Mutating a minibinder against a DUF4176 domain-containing protein

The target is a DUF4176 domain-containing protein from Eubacteriales.

Target sequence: MNRLLPVGSVVMLDLDIKEKVMIIGRLMKMTEEDGTIWDYCGCIIPQGLQNPEQIRLFNHKDIRRLLFVGYQDEEELGYSLALSEEKEKNK

Starting binder sequence: DDDLIDFMRDQIKELIKEGKRKGMSKEQVRSYVRNKITKYAKVLGADPKQRKEAMKMIEESVEKYFSQ

Predicted structure:
């Protein structure tokens, strides 16, 4: 099972728009009724979480470019493995 | 359906384009891309089969871009 990118990673979702998105959450639901689970929640940088318009929900397949890999230690690895298992369970 | 392999293919393509734009030689591009992809594979928990496929894709992509 493959892992998700760590929080703090920076990506681009569209090479033409050139927005940089920093990952701030993983395995996100919008609502319980929708049922959709997104691999990632991110915010446009450098602005950050100033308003809802700067939030992006996306999946791993939507990432067109990886610009920066976020902070990793043993604790982050353990959490990422748990998320990967949760993702498989909810397929 | 291997989302990791698809992701790696996209990164390889973009990294090669970046290296060429910066004036890197074919060998410099190959080394640059290998280093980046090795790091991404570790981060994303690629298994040995996925890592081998990614390295193969690097060689094929570098040869394709520099043979055109």
């Amino acid at each position: 099972m493959n892992r998700l990118l760590p929080v703090g990673s920076v990506v681009m979702l569209d090479l033409d728009i050139k927005e940089k998105v920093m990952i701030i959450g993983r395995l996100m639901k919008m609502t319980e009724e929708d049922g959709t689970i997104w691999d990632y929640c991110g915010c446009i940088i450098p602005q950050g979480l100033q308003n809802p318009e700067q939030i992006r929900l996306f999946n791993h397949k939507d990432i067109r470019r990886l610009l920066f890999v976020g902070y990793q230690d043993e604790e982050e690895l353990g959490y990422s493995l748990a998320l990967s298992e949760e993702k498989e369970k909810n397929k | 359906d291997d989302d990791l392999i698809d992701f790696m293919r996209d990164q390889i393509k973009e990294l090669i384009k970046e290296g060429k734009r910066k004036g890197m030689s074919k060998e410099q591009v190959r080394s640059y891309v290998r280093n980046k992809i090795t790091k991404y594979a570790k981060v994303l928990g690629a298994d040995p089969k996925q890592r081998k496929e990614a390295m193969k894709m690097i060689e094929e992509s570098v040869e394709k871009y520099f043979s055109q």

All structures and binding effects described here come from prediction rather than experiment.

Relative to the starting design, D10K with N35G makes a better predicted binder. Binder D10, in helix 1, forms a salt bridge with target R64; the lysine gives that up and hydrogen bonds to the backbone of target K61. Position 35, in binder helix 2, makes no lasting target contact as either residue. The backbone bond may be what helps, but neither mutation is tested alone. This mutant becomes the template, the best design so far and the basis for further mutations.

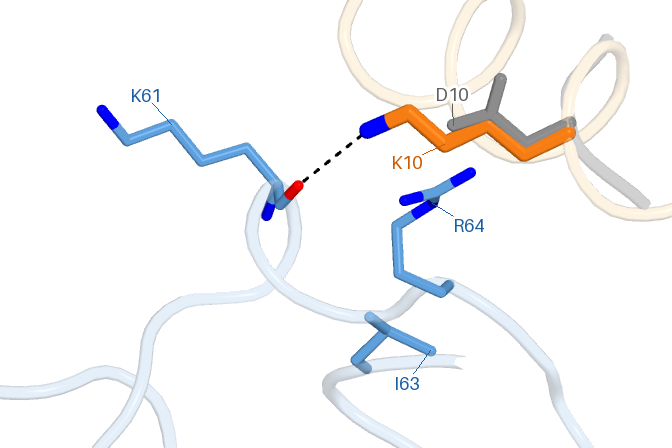
Binder D10K with target K61, I63 and R64, showing the old side chain in gray, the new one in orange and the target's residues in blue. Each close-up shows one of several predicted models, with close polar atoms joined by dashes; the text goes by what most predictions agree on, which may be fewer bonds.

If the template takes D3E and K13I, its complex is predicted to form far less readily. Both sites lie in binder helix 1, where D3 only grazes target H60 and K13 has no stable partner on the target. The mutant cannot be placed with confidence, and the old contacts do not explain the loss.

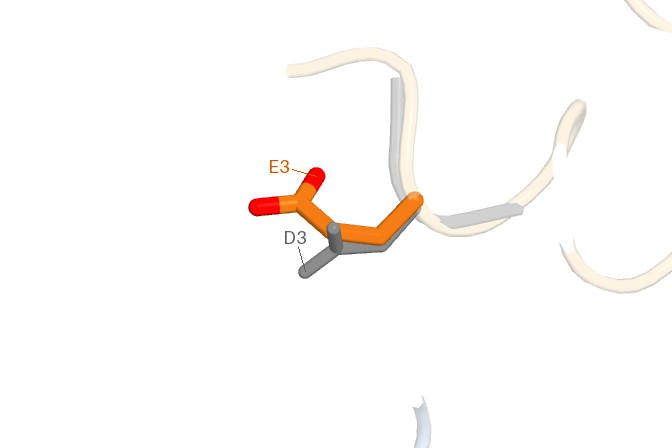
Binder D3E overlaid on the template's pose, with no target residue near enough to draw.

All told, the L4E and A46Y mutant is predicted to bind about as well as the template, which stays in place. Binder L4 rests against target N2, whereas the glutamate hydrogen bonds to target H60. In the binder loop after helix 2, the larger Y46 packs against target N2, which alanine only brushed. Elsewhere, binder D3, K10 and L44 gain contacts with target K61, R64 and N2, respectively, while L44 loses its packing on H60. The gains and losses seem to cancel.

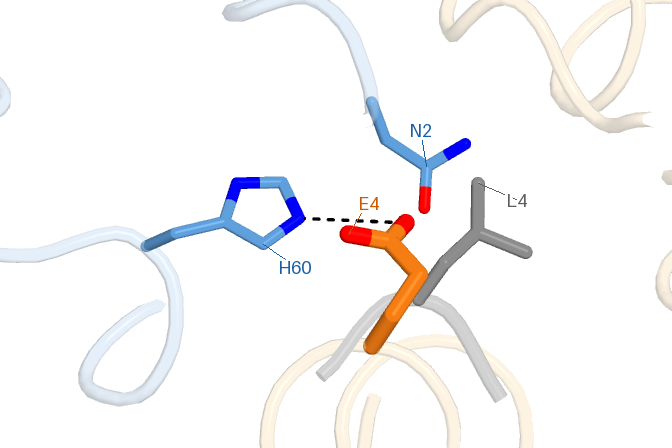
Binder L4E with target N2 and H60.

The binder bearing D3P, F7N, E18S and Y40E falls far short of the template in prediction, with no reliable placement. In the template, binder F7 lies against target H60, I63 and L66, binder Y40 against target L66 and V69, and binder E18 pairs with target R65. Replacing both aromatic rings with polar groups probably leaves this largely hydrophobic patch poorly covered, though the removed charge and the proline could also contribute.

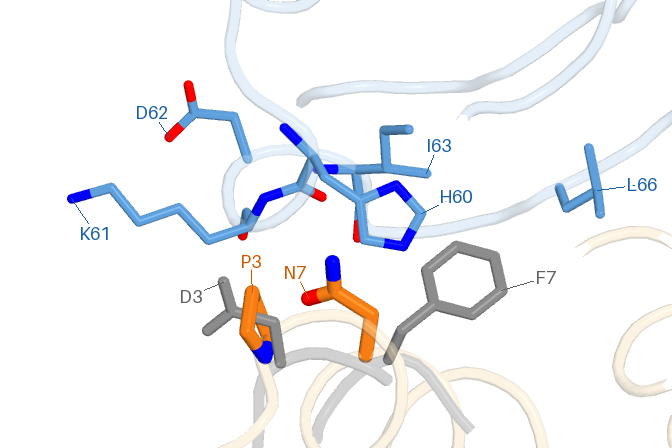
Binder F7N and D3P overlaid on the template's pose, with target H60, K61, D62, I63 and L66.

On this prediction, F7W, Y40F, L44V and A46P together would make binding much weaker. The model finds no convincing complex, even though binder positions 7 and 40 stay aromatic. Binder L44, at the end of helix 2, packs against target L5 and H60 and shares a backbone hydrogen bond with target R3. Valine is shorter and less suited to a helix, tryptophan is bulkier, and proline constrains the loop, so shape may matter as well as hydrophobicity.

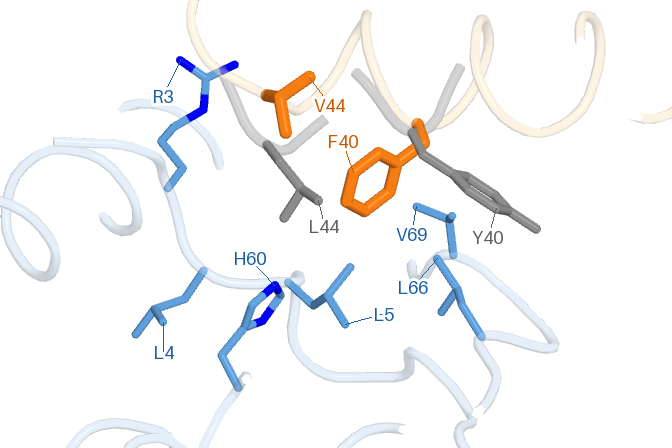
Binder L44V and Y40F overlaid on the template's pose, with target R3, L5, H60, L66 and V69.

For Q11E with E14V, the computed consequence is a large loss in complex formation, and the binder's position becomes uncertain. Binder Q11 hydrogen bonds to the backbone of target R64 and L66 and lies along R65, while binder E14 packs against target L15 and R65. A charged glutamate cannot donate hydrogen bonds as glutamine does, and valine has less reach than E14. Either could be responsible.

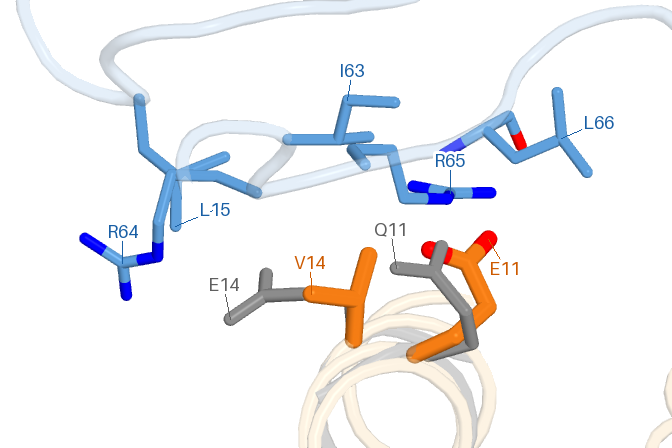
Binder Q11E and E14V overlaid on the template's pose, with target L15, R64, R65 and L66.

Compared with the template, D2T with Q50R makes a far poorer predicted binder, with no dependable pose. Binder D2 hardly reaches target N2, but Q50, in binder helix 3, hydrogen bonds to it. A longer, positive arginine may fit badly there, next to target R3, although an effect of D2T cannot be excluded.

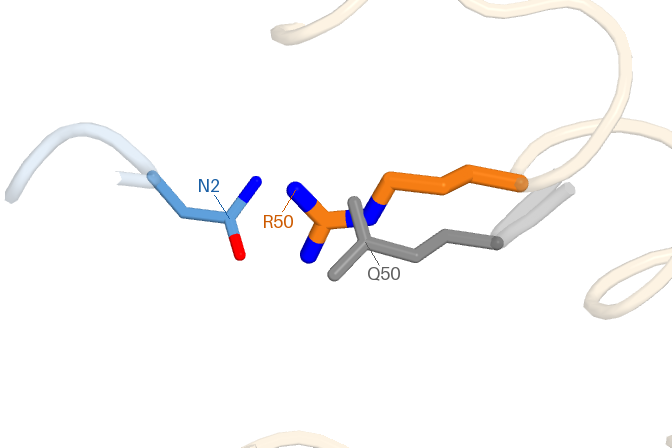
Binder Q50R overlaid on the template's pose, with target N2.

If the binder undergoes L15T, K39Y, K42W and Q50V, the complex is expected to form much less readily. Binder L15 skims target R65, binder K39 leans on target V69, and binder K42 has a backbone hydrogen bond with target R3. The mutations bring bulky rings into helix 2 and remove the amide that bonds to target N2. With no trustworthy structure for the mutant, these effects cannot be separated.

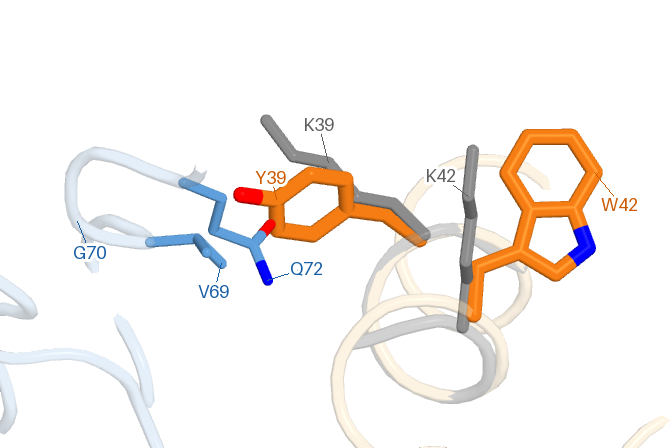
Binder K39Y and K42W overlaid on the template's pose, with target V69, G70 and Q72.

Overall, the D3E and L4I mutant is predicted to bind far more weakly, and its placement is unresolved. Isoleucine branches closer to the backbone than leucine, which could disturb helix 1 or the packing of binder position 4 against target N2. Still, both mutations are conservative, and the contacts give little reason for so large a drop.

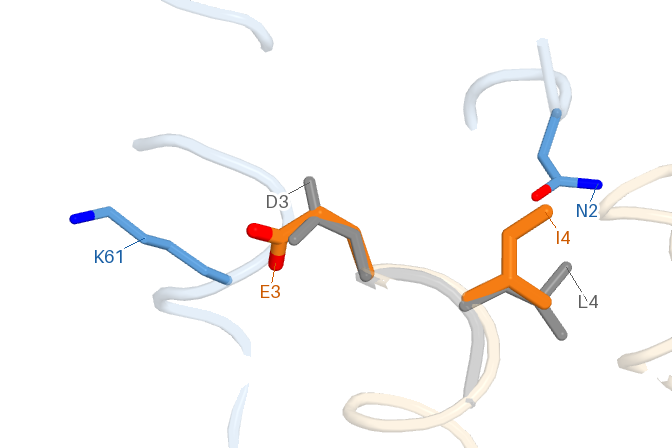
Binder D3E and L4I overlaid on the template's pose, with target N2 and K61.

The binder carrying L15F and E18K greatly underperforms the template in the model, which cannot settle on a complex. Both binder positions face target R65, L15 loosely and E18 through a salt bridge. Lysine would turn that attraction into repulsion, a plausible cause, though the phenylalanine might also crowd the arginine.

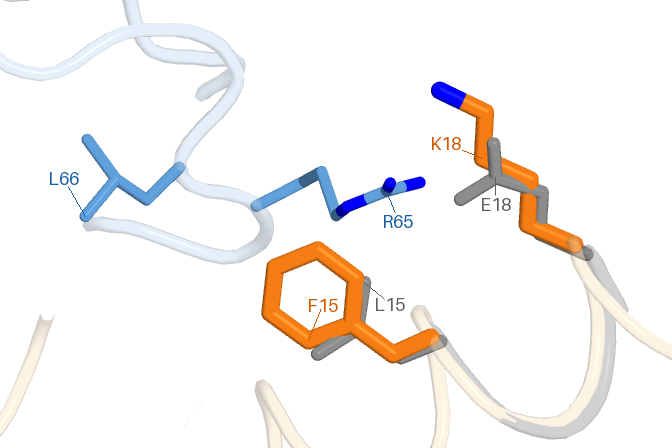
Binder E18K and L15F overlaid on the template's pose, with target R65 and L66.

By this prediction, Q11Y, V43S, L44Q and Q50R would leave binding much weaker, without a credible pose. Binder V43 packs against target P6, V69 and Q72, and its neighbor L44 against target L5 and H60. Making both polar probably weakens that packing. The mutant also lacks the binder glutamines that bond to the target's R64–L66 strand and N2, so no single cause stands out.

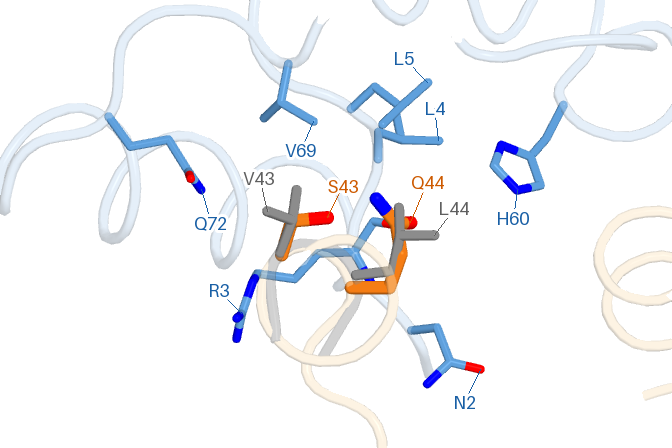
Binder V43S and L44Q overlaid on the template's pose, with target R3, L5, H60, V69 and Q72.

For D3E, K36Q, K42N and R51L, the predicted consequence is a gain in complex formation. Where binder D3 only grazed target H60, the longer glutamate packs against it and forms a salt bridge with target K87, although it also nears the negative target D39. Binder N42 keeps the backbone hydrogen bond with target R3, and binder positions 36 and 51 have no lasting target contact before or after.

D3E also appears in two much poorer mutants, so any benefit seems to depend on the accompanying mutations. Removing positive charges may itself suit this lysine- and arginine-rich site. All four mutations enter the template.

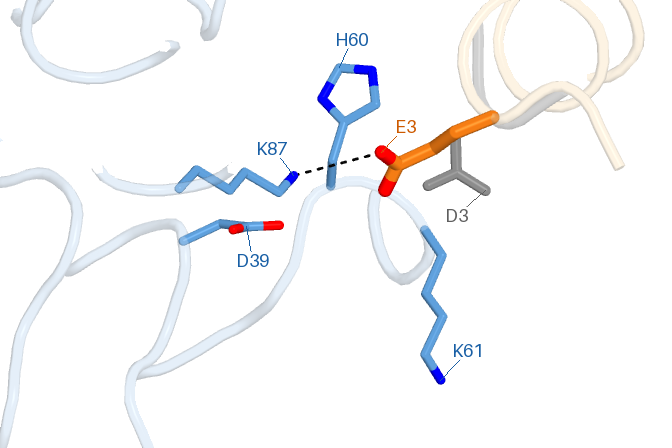
Binder D3E with target D39, H60, K61 and K87.

Relative to the updated template, L4N with R21A makes a much poorer predicted binder. Binder N4 trades the leucine's packing on target N2 for contacts with target M1 and a hydrogen bond to H60. Binder G45 and Q50 lose their hydrogen bonds to target N2 as well, while binder position 21 stays out of steady contact. Loosening the hold on N2 may be the cost. That would fit the tolerated L4E mutant, in which binder Y46 takes over the packing on N2.

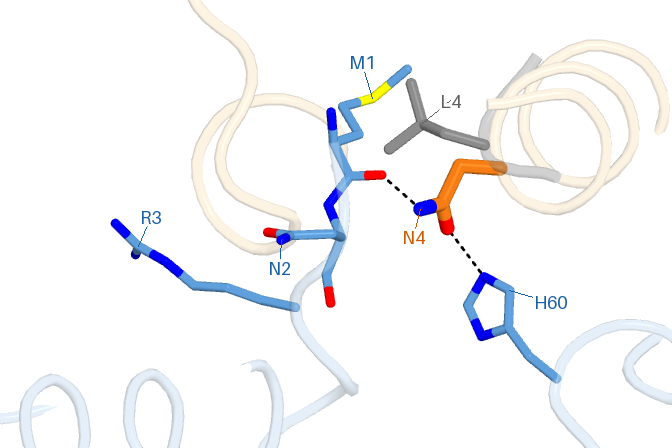
Binder L4N with target M1, N2, R3 and H60.

If the template takes Q11N and S31A, its complex is predicted to form less readily. Binder N11 still lies against target R65 and bonds to the backbone of L66, but the bond to the backbone of R64 is gone. Binder position 31 has no steady target contact in either form. Asparagine, one methylene shorter than glutamine, is probably too short to bridge both sites on the strand.

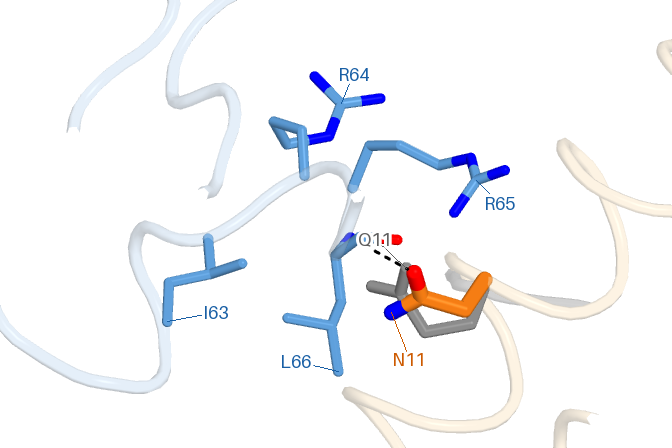
Binder Q11N with target I63, R64, R65 and L66.

On balance, the E3G, V43F, L44I and Q50L mutant is predicted to bind far more weakly, with no well-defined complex. Glycine removes the binder side chain that reaches target H60 and K87, and leucine at 50 cannot hydrogen bond to target N2. Phenylalanine may be too large for the space beside target P6, V69 and Q72, while isoleucine reshapes the contact with target L5. Any of these could contribute.

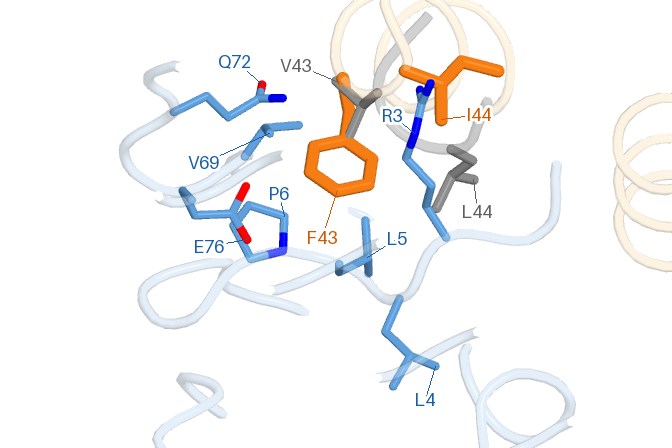
Binder V43F and L44I overlaid on the template's pose, with target R3, L5, P6, V69 and Q72.

The binder bearing V43A and M57L outperforms the template in prediction. Binder A43 gives up the valine's packing on target P6 and Q72, keeps its contacts with R3 and V69, and adds a backbone hydrogen bond with Q72. Binder Y40 gains a hydrogen bond to target R65, while binder K39 leaves target V69. The smaller, helix-favoring alanine may let helix 2 seat better, although M57L, in helix 3 and without steady target contact, could help indirectly. Both mutations are kept.

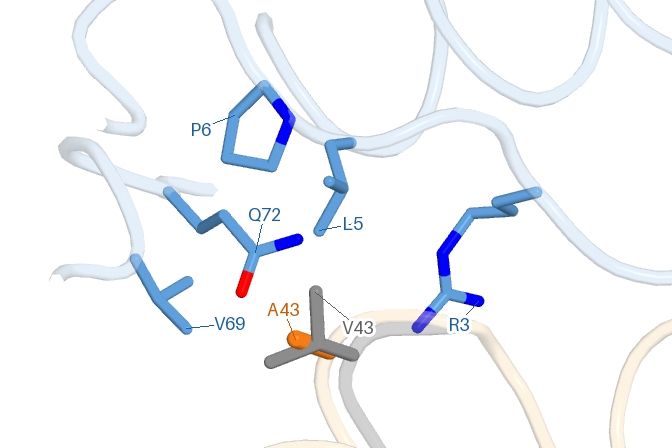
Binder V43A with target R3, L5, P6, V69 and Q72.

This last mutant is the best design overall, with a confidently modelled interface and far better predicted binding than the start. It carries D3E, D10K, N35G, K36Q, K42N, V43A, R51L and M57L.

Final binder sequence: DDELIDFMRKQIKELIKEGKRKGMSKEQVRSYVRGQITKYANALGADPKQLKEAMKLIEESVEKYFSQ

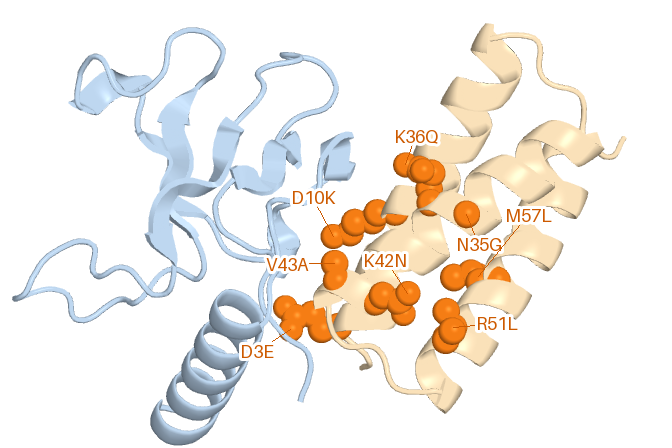
The whole final complex, with the target in pale blue, the binder in pale orange and side chains that differ from the start as orange spheres.

For this target, the predictions favor a hydrophobic center of binder F7, Y40 and L44, covering target L5, H60, I63, L66 and V69, with a small alanine at binder position 43. Along the target's R64–L66 strand, they favor glutamine at binder position 11 for backbone hydrogen bonds, and glutamates at 14 and 18 around target R65. Target N2 and R3 are held by binder L4, Q50 and backbone hydrogen bonds involving binder residues 42 to 45. Binder E3 and K10 are accepted at the edge, though E3's salt bridge does not persist in the final model.

The predictions argue against shortening binder Q11, placing positive charge opposite target R65, making the hydrophobic center polar, enlarging position 43 or loosening the hold on target N2. Because every mutant combines mutations, these preferences remain inferences.